# Mutating a nanobody against a bacterial HNH endonuclease

The surface covered by this nanobody lay on a bacterial HNH endonuclease, where helices and loops near the start of the chain met a strand, a helix and the tail near its end. All structures and binding outcomes here came from computation rather than measurement.

Target sequence: MKLTSELVPKTAWYSNVRSNVTRAEWDVIRHQVYANAGNICEICGGKGKRHAVECHEVWEYDDNTNIQKLVRMIALCPACHSVKHLGRARAVGIYNEALAQLQKVNGITAAEANAYSSTVFAQWRERSKYKWKLDIKNLNKYINKIKKTGKNYAW

Starting binder: QVQLQESGGGLVQAGGSLRLSCTYSGQDSSIRPMGWFRQAPGKERETVATISILGLTTQYADAVKGRFTISRDNAKDTVYLEMNSLKPEDTAVYYCASLRRRGGRLIVVNWGQGTQVTVSS

Co-folded model of the target and the binder:
């Protein structure tokens, strides 16, 4: 499927890049990601209305070692990004819109989308039983150019 | 749990240089801001320098600005303090710490064991 959902385990909720960098650092990352994507969604090729794309952290979870690896950052339209955060989509009342986007992008039925969502939450529940070690080595590729200038940003 | 191990302390003449290292491991350790702190005999522990997760944001105590440089290498899970133009007043136990950003301020989450730096005149 082109559009998938990888929910962050409860035990890793604040162990992400967004929560642990300054706003200035996040802006450096996300503006590179948007530019590299040409300001369109890297999954569906669409754009949002108020802003074209949002920056999403792509994590891989190794269930045998409990290592969560940052693979890359991607630009997503708000609709595709809501599918990446189905728990939040429920909490803010846009879950049905997220499932509609999942159906549209993947070419699947409502029944298939609901079944997939159930597997996503089941996987989240299982992974939430464990603590996860971060591997963020890939983050360096987004900051190496700016580090070379020696520019210091405010907190 | 985050584990922190300092190294590189020692005895040095005034005007000399030292480089401290701190390796970190454990849950969340690679995604936290880091800092160096110091405690001289009979004094309270004080902030020396802090660095963000990406290394793009740093902060220094006034007493060390221009002489000390904090840096990090996330591939090696290590934070450094390069200390130049050392003065006897820099004599202290130096501590590595992992931090958390909360409400625009930095809070210490874990402390290292400390490493002694002694600057003789």

Residues were numbered sequentially along each chain, without an antibody numbering scheme. Each trial mutated the binder and was compared with the parent sequence, the best design up to that point.

## Trial 1: S30N and S52Y

In CDR1, S30 touched target I136. In CDR2, S52 hydrogen-bonded to target E25 and rested against W155. Together, S30N and S52Y produced tighter predicted binding and were carried forward.

N30 added a hydrogen bond to the backbone of target L134, while Y52 lay across target N20, V21 and T22. A backbone anchor and a broad ring could each have helped.

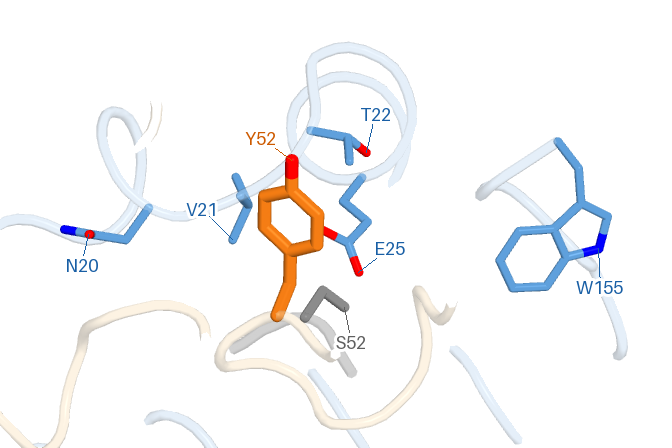
S52Y near target N20, V21, T22, E25 and W155, with the old side chain gray, the new one orange and target residues blue. Throughout, dashed lines are the polar contacts of just the one model drawn; the discussion ignores those that don't recur across predictions.

## Trial 2: L54F

L54, in CDR2, sat against target V21, E25, L139 and I143. The L54F variant was predicted to engage the target far more strongly and became the parent sequence.

F54 kept those neighbors and also reached target I29 and I146. The larger ring probably filled this mostly hydrophobic site between helices more completely.

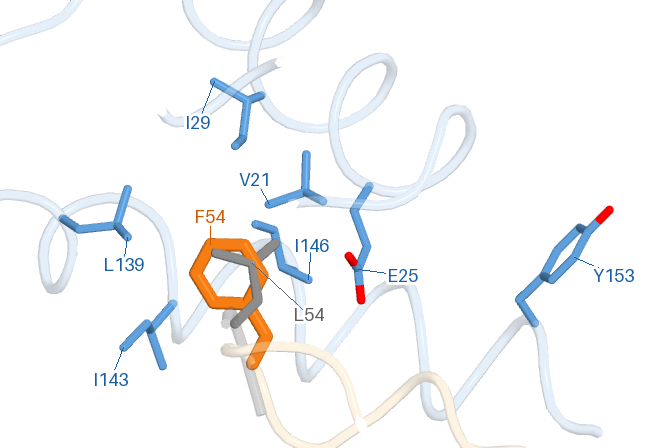
L54F among target V21, E25, I29, L139, I143 and I146.

## Trial 3: Y52L and R100H

Y52 covered target N20 through T22, and R100, in CDR3, leaned on target Y14. Y52L with R100H sharply lowered predicted affinity.

H100 still met Y14, but L52 touched only target W155. Leaving the tyrosine's patch was a plausible cause, though histidine may have contributed.

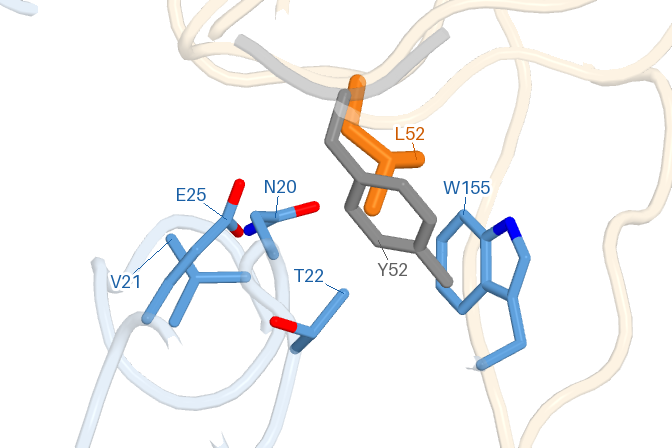
Y52L near target N20, V21, T22 and W155.

## Trial 4: Y52S

Y52S alone removed the ring from target N20, V21 and T22. The computed affinity trailed far behind that of the parent sequence.

The model could not place this variant reliably, so its contacts were unknown. Serine was presumably too small to cover the same surface.

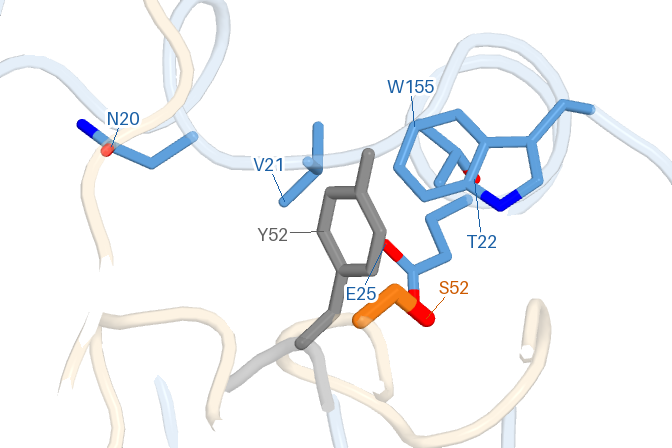
Y52S with target N20, V21, T22, E25 and W155.

## Trial 5: D28L and L56K

D28, in CDR1, hydrogen-bonded to target S15 and touched L134, while L56, in CDR2, lay against target I146 and K147. With D28L and L56K included, the binder was predicted to underperform the parent sequence badly.

L28 kept only the L134 contact, and K56 traded its packing for a hydrogen bond to the backbone of target K151. Binder N30 also lost its backbone bond. Either mutation could have been responsible, since one removed a polar partner and the other put charge beside a lysine-rich stretch.

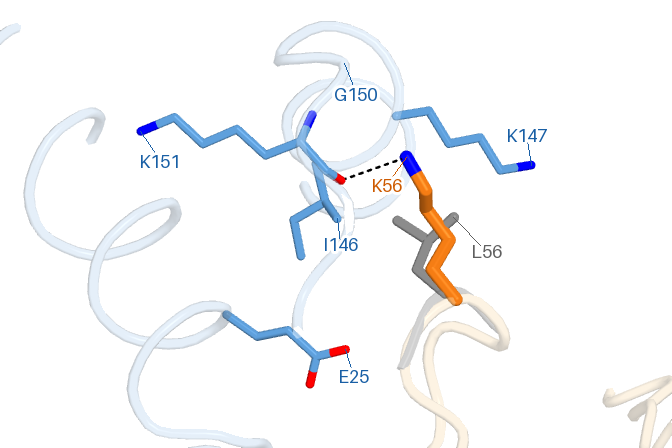
L56K near target I146, K147 and K151.

## Trial 6: Y52L and R100K

Y52L again replaced the ring over target N20 through T22, now with R100K at the contact with target Y14. The modelled interaction was severely undermined.

L52 touched target V21 and W155, and K100 found no stable partner. As in trial 3, binder P33 left target N20 and binder R101 lost its bond to the R18 backbone, hinting at the shared leucine as a cause.

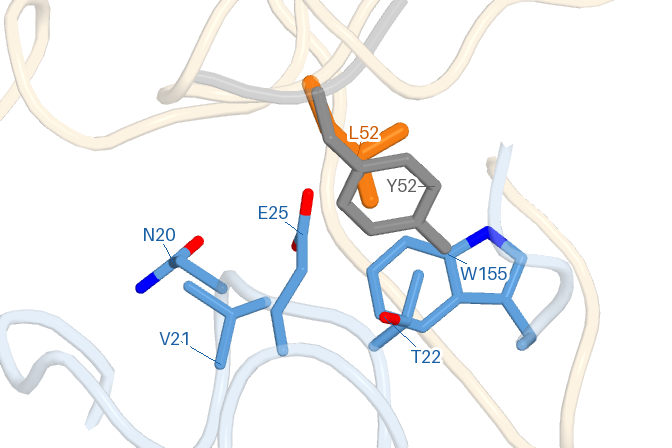
Y52L beside target N20, V21, T22 and W155.

## Trial 7: Y52F and F54Y

Y52 lay over target N20 through T22, and F54 occupied the hydrophobic site between helices. Y52F and F54Y, which removed one hydroxyl and added another, produced much looser predicted binding.

F52 retained the tyrosine's contacts and added target W155. Y54 touched target I136, L139 and I143 but left V21, E25, I29 and I146. A hydroxyl may have fitted that greasy site poorly, although a cost from Y52F could not be excluded.

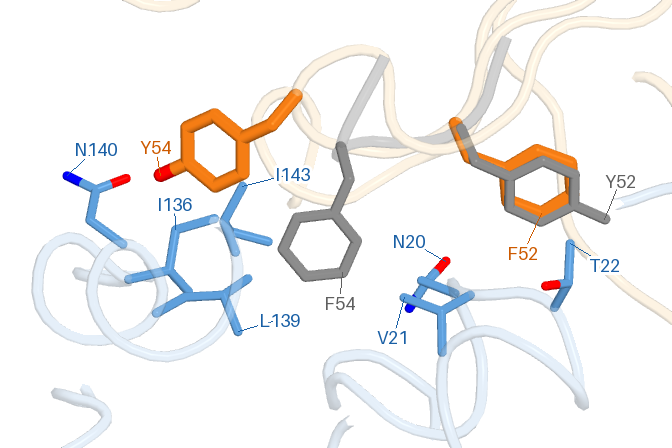
Y52F and F54Y with target N20, V21, T22, I136, L139 and I143.

## Trial 8: T57A and R101K

T57, in CDR2, touched target T22 and hydrogen-bonded to E25. R101, in CDR3, bonded to the backbone of target R18 and V21. The T57A and R101K variant was predicted to engage the target more strongly, and both mutations were kept.

A57 only grazed T22 and E25, and K101 retained just the V21 bond. Binder R100 gained a bond to the backbone of target Y14. Smaller side chains may have let the loops settle, but the contacts did not clearly explain the gain.

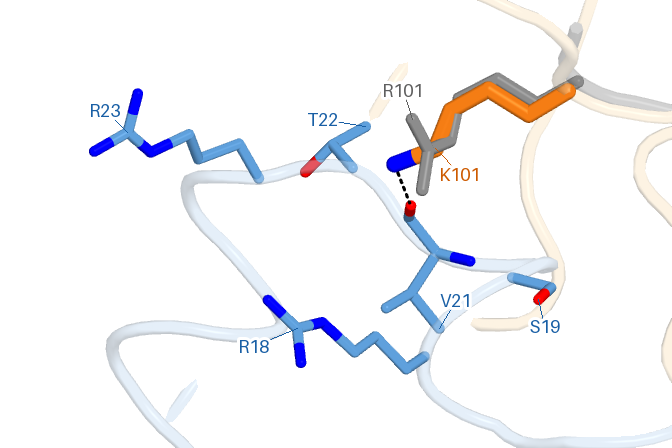
R101K near target R18, S19, V21 and T22.

## Trial 9: I31L and Y52N

I31, in CDR1, nestled among target V17, N20, L134 and I136, and Y52 covered N20 through T22. Combining I31L with Y52N cut predicted affinity steeply.

No dependable binding arrangement emerged. Loss of the ring was a likely factor, leaving the effect of leucine unresolved.

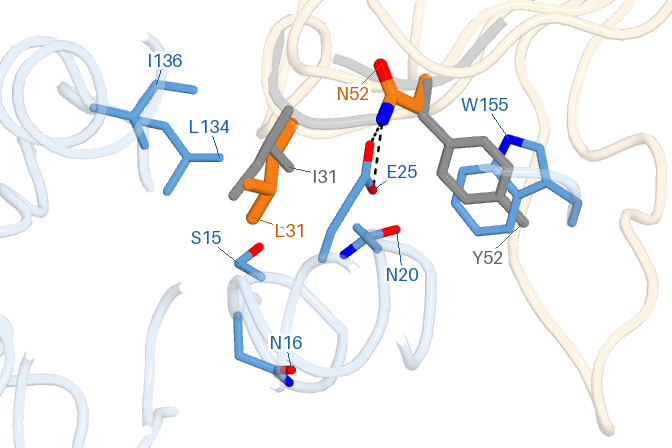
I31L and Y52N with target S15, N20, E25, L134 and I136.

## Trial 10: R32H

R32, in CDR1, only brushed target N20. The predicted affinity conferred by R32H fell far short of the parent sequence's.

H32 was just as peripheral, although binder R100 lost its bond to target Y14 and binder I31 gained contact with target S15. These shifts hardly explained so large a drop. Arginine may have supported the shape of the binder's loops.

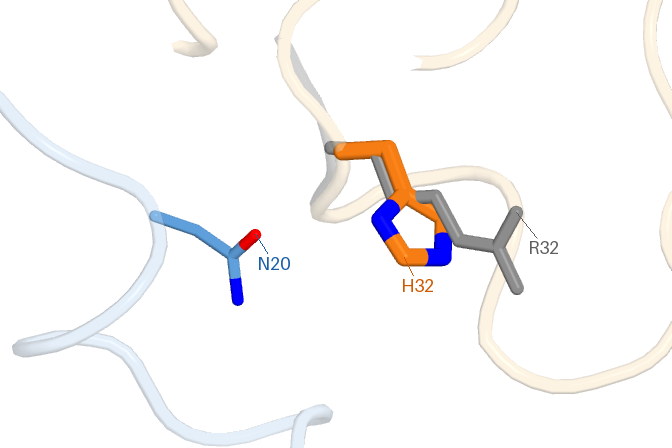
R32H beside target N20.

## Trial 11: Y52S

Y52S took the ring off target N20 through T22 again, this time in a binder carrying A57 and K101. The variant was expected to underperform the parent sequence by a wide margin.

S52 returned to its original target partners, E25 and W155, while binder F54 lost touch with target I29. Regaining a hydrogen bond apparently could not make up for the aromatic packing.

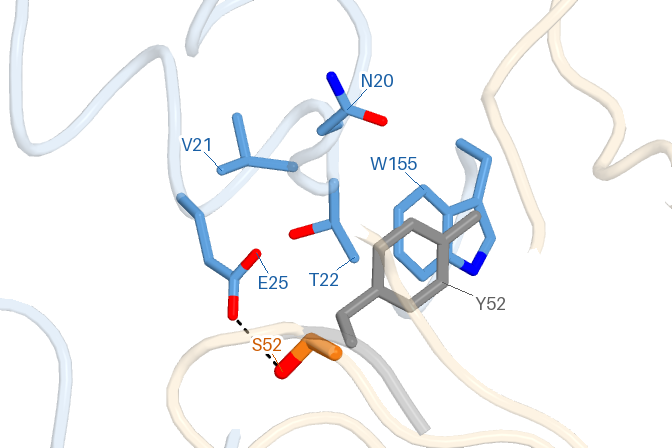
Y52S among target N20, V21, T22, E25 and W155.

## Trial 12: N30M and R100M

N30 and R100 hydrogen-bonded to the backbone of target L134 and Y14, respectively. Once N30M and R100M were made, the predicted interaction was greatly weakened.

M30 still touched target I136, but M100 had no lasting contact. Methionine's side chain cannot donate a hydrogen bond, so the loss of either anchor or both probably mattered.

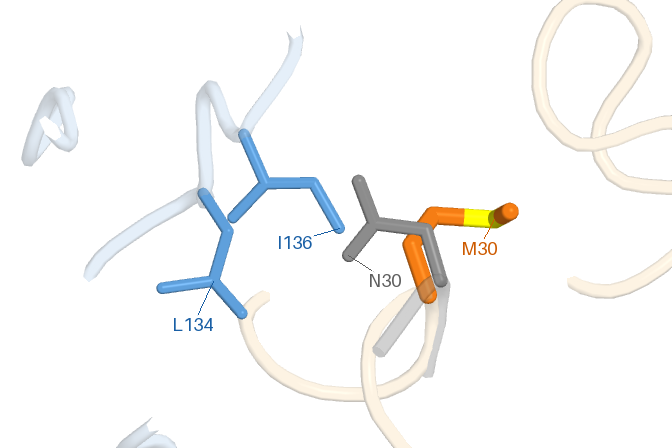
N30M next to target L134 and I136.

## Trial 13: F54L

F54 contacted target V21, E25, I29, L139, I143 and I146. Reverting it with F54L produced looser predicted binding.

L54 reached all of these except I146, and binder R100 came away from target Y14. As in trial 2, the ring seemed to fill the site better.

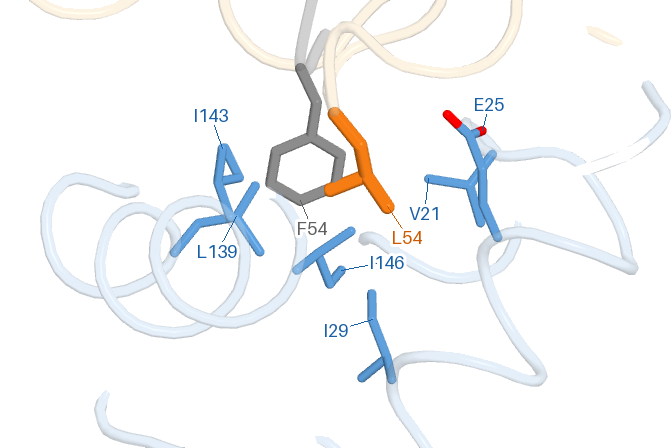
F54L among target V21, E25, I29, L139, I143 and I146.

## Trial 14: Y52V and K101G

Y52 lay along target N20 through T22, and K101 bonded to the V21 backbone. The variant with Y52V and K101G was predicted to engage the target far less strongly.

Its placement was too uncertain to assign contacts. Both mutations removed side chains that held the same target segment, which may have left it with little support.

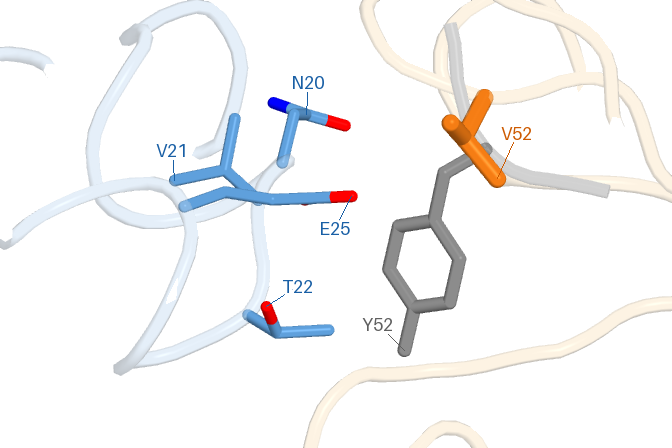
Y52V with target N20, V21, T22 and E25.

## Trial 15: I31A and K101G

I31 bridged target V17 and N20 with L134 and I136, while K101 held the V21 backbone. I31A with K101G greatly reduced computed affinity.

A31 reached only L134 and I136, and G101 made a backbone-to-backbone bond with target S19. Binder N30 lost both its contacts. A gap under CDR1, a more flexible CDR3 or both could have accounted for the result.

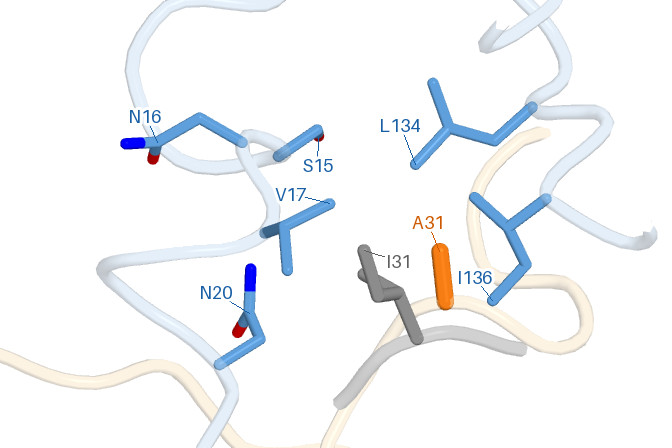
I31A near target V17, N20, L134 and I136.

## Trial 16: D28R and R100N

D28 hydrogen-bonded to target S15, and R100 to the backbone of target Y14. Predicted affinity with D28R and R100N lagged far behind the parent sequence's.

R28 bonded to target S15, Q68 and the W132 backbone, but N100 left Y14 and merely skimmed target N20. The added bonds may not have offset losing Y14, or arginine may have been unwelcome near the target's lysines.

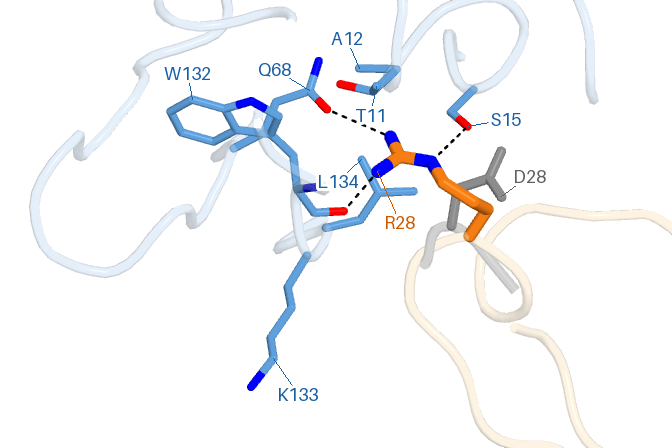
D28R with target A12, S15, Q68, W132 and L134.

## Trial 17: Q27D

Q27, in CDR1, rested against target K131. With Q27D included, the binder was predicted to track the parent sequence closely, and the mutation was not kept.

D27 formed a salt bridge with K131. At a probably exposed edge, the attraction may only have repaid the cost of displacing water.

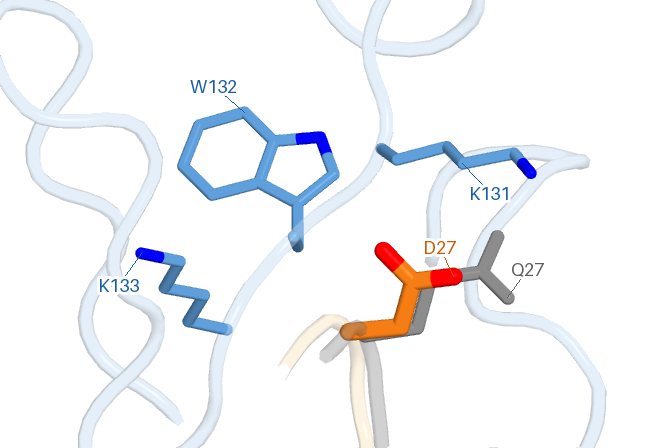
Q27D beside target K131, W132 and K133.

## What the target favored

The best design came from trial 8 and carried S30N, S52Y, L54F, T57A and R101K. Its interface was modelled with confidence, and its predicted binding was far stronger than the starting binder's.

Final binder: QVQLQESGGGLVQAGGSLRLSCTYSGQDSNIRPMGWFRQAPGKERETVATIYIFGLATQYADAVKGRFTISRDNAKDTVYLEMNSLKPEDTAVYYCASLRKRGGRLIVVNWGQGTQVTVSS

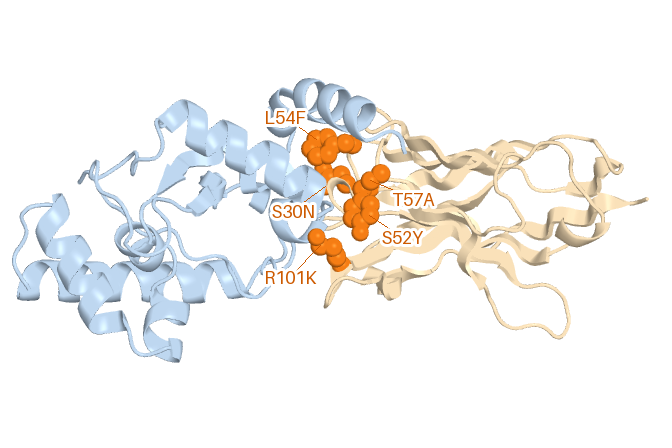
The final complex, with the target pale blue, the binder pale orange and side chains that differ from the start as orange spheres.

The predictions most clearly favored two aromatic side chains in CDR2: tyrosine at 52, across target N20 through T22, and phenylalanine at 54, in the hydrophobic site lined by target V21, I29, L139, I143 and I146.

Around them, the preferred design used binder I31 and L56 for nonpolar packing, D28 to hydrogen-bond with target S15, and N30, R100 and K101 to bond with the target backbone. These residues, like the small A57, were tested only in paired mutations, so their individual value remained uncertain.

The predictions argued against small or non-aromatic residues at binder position 52, leucine at 54, histidine in place of R32 and, more tentatively, a hydroxyl on the ring at 54. Extra polar contacts were no guarantee of improvement, and a salt bridge from position 27 brought no predicted gain.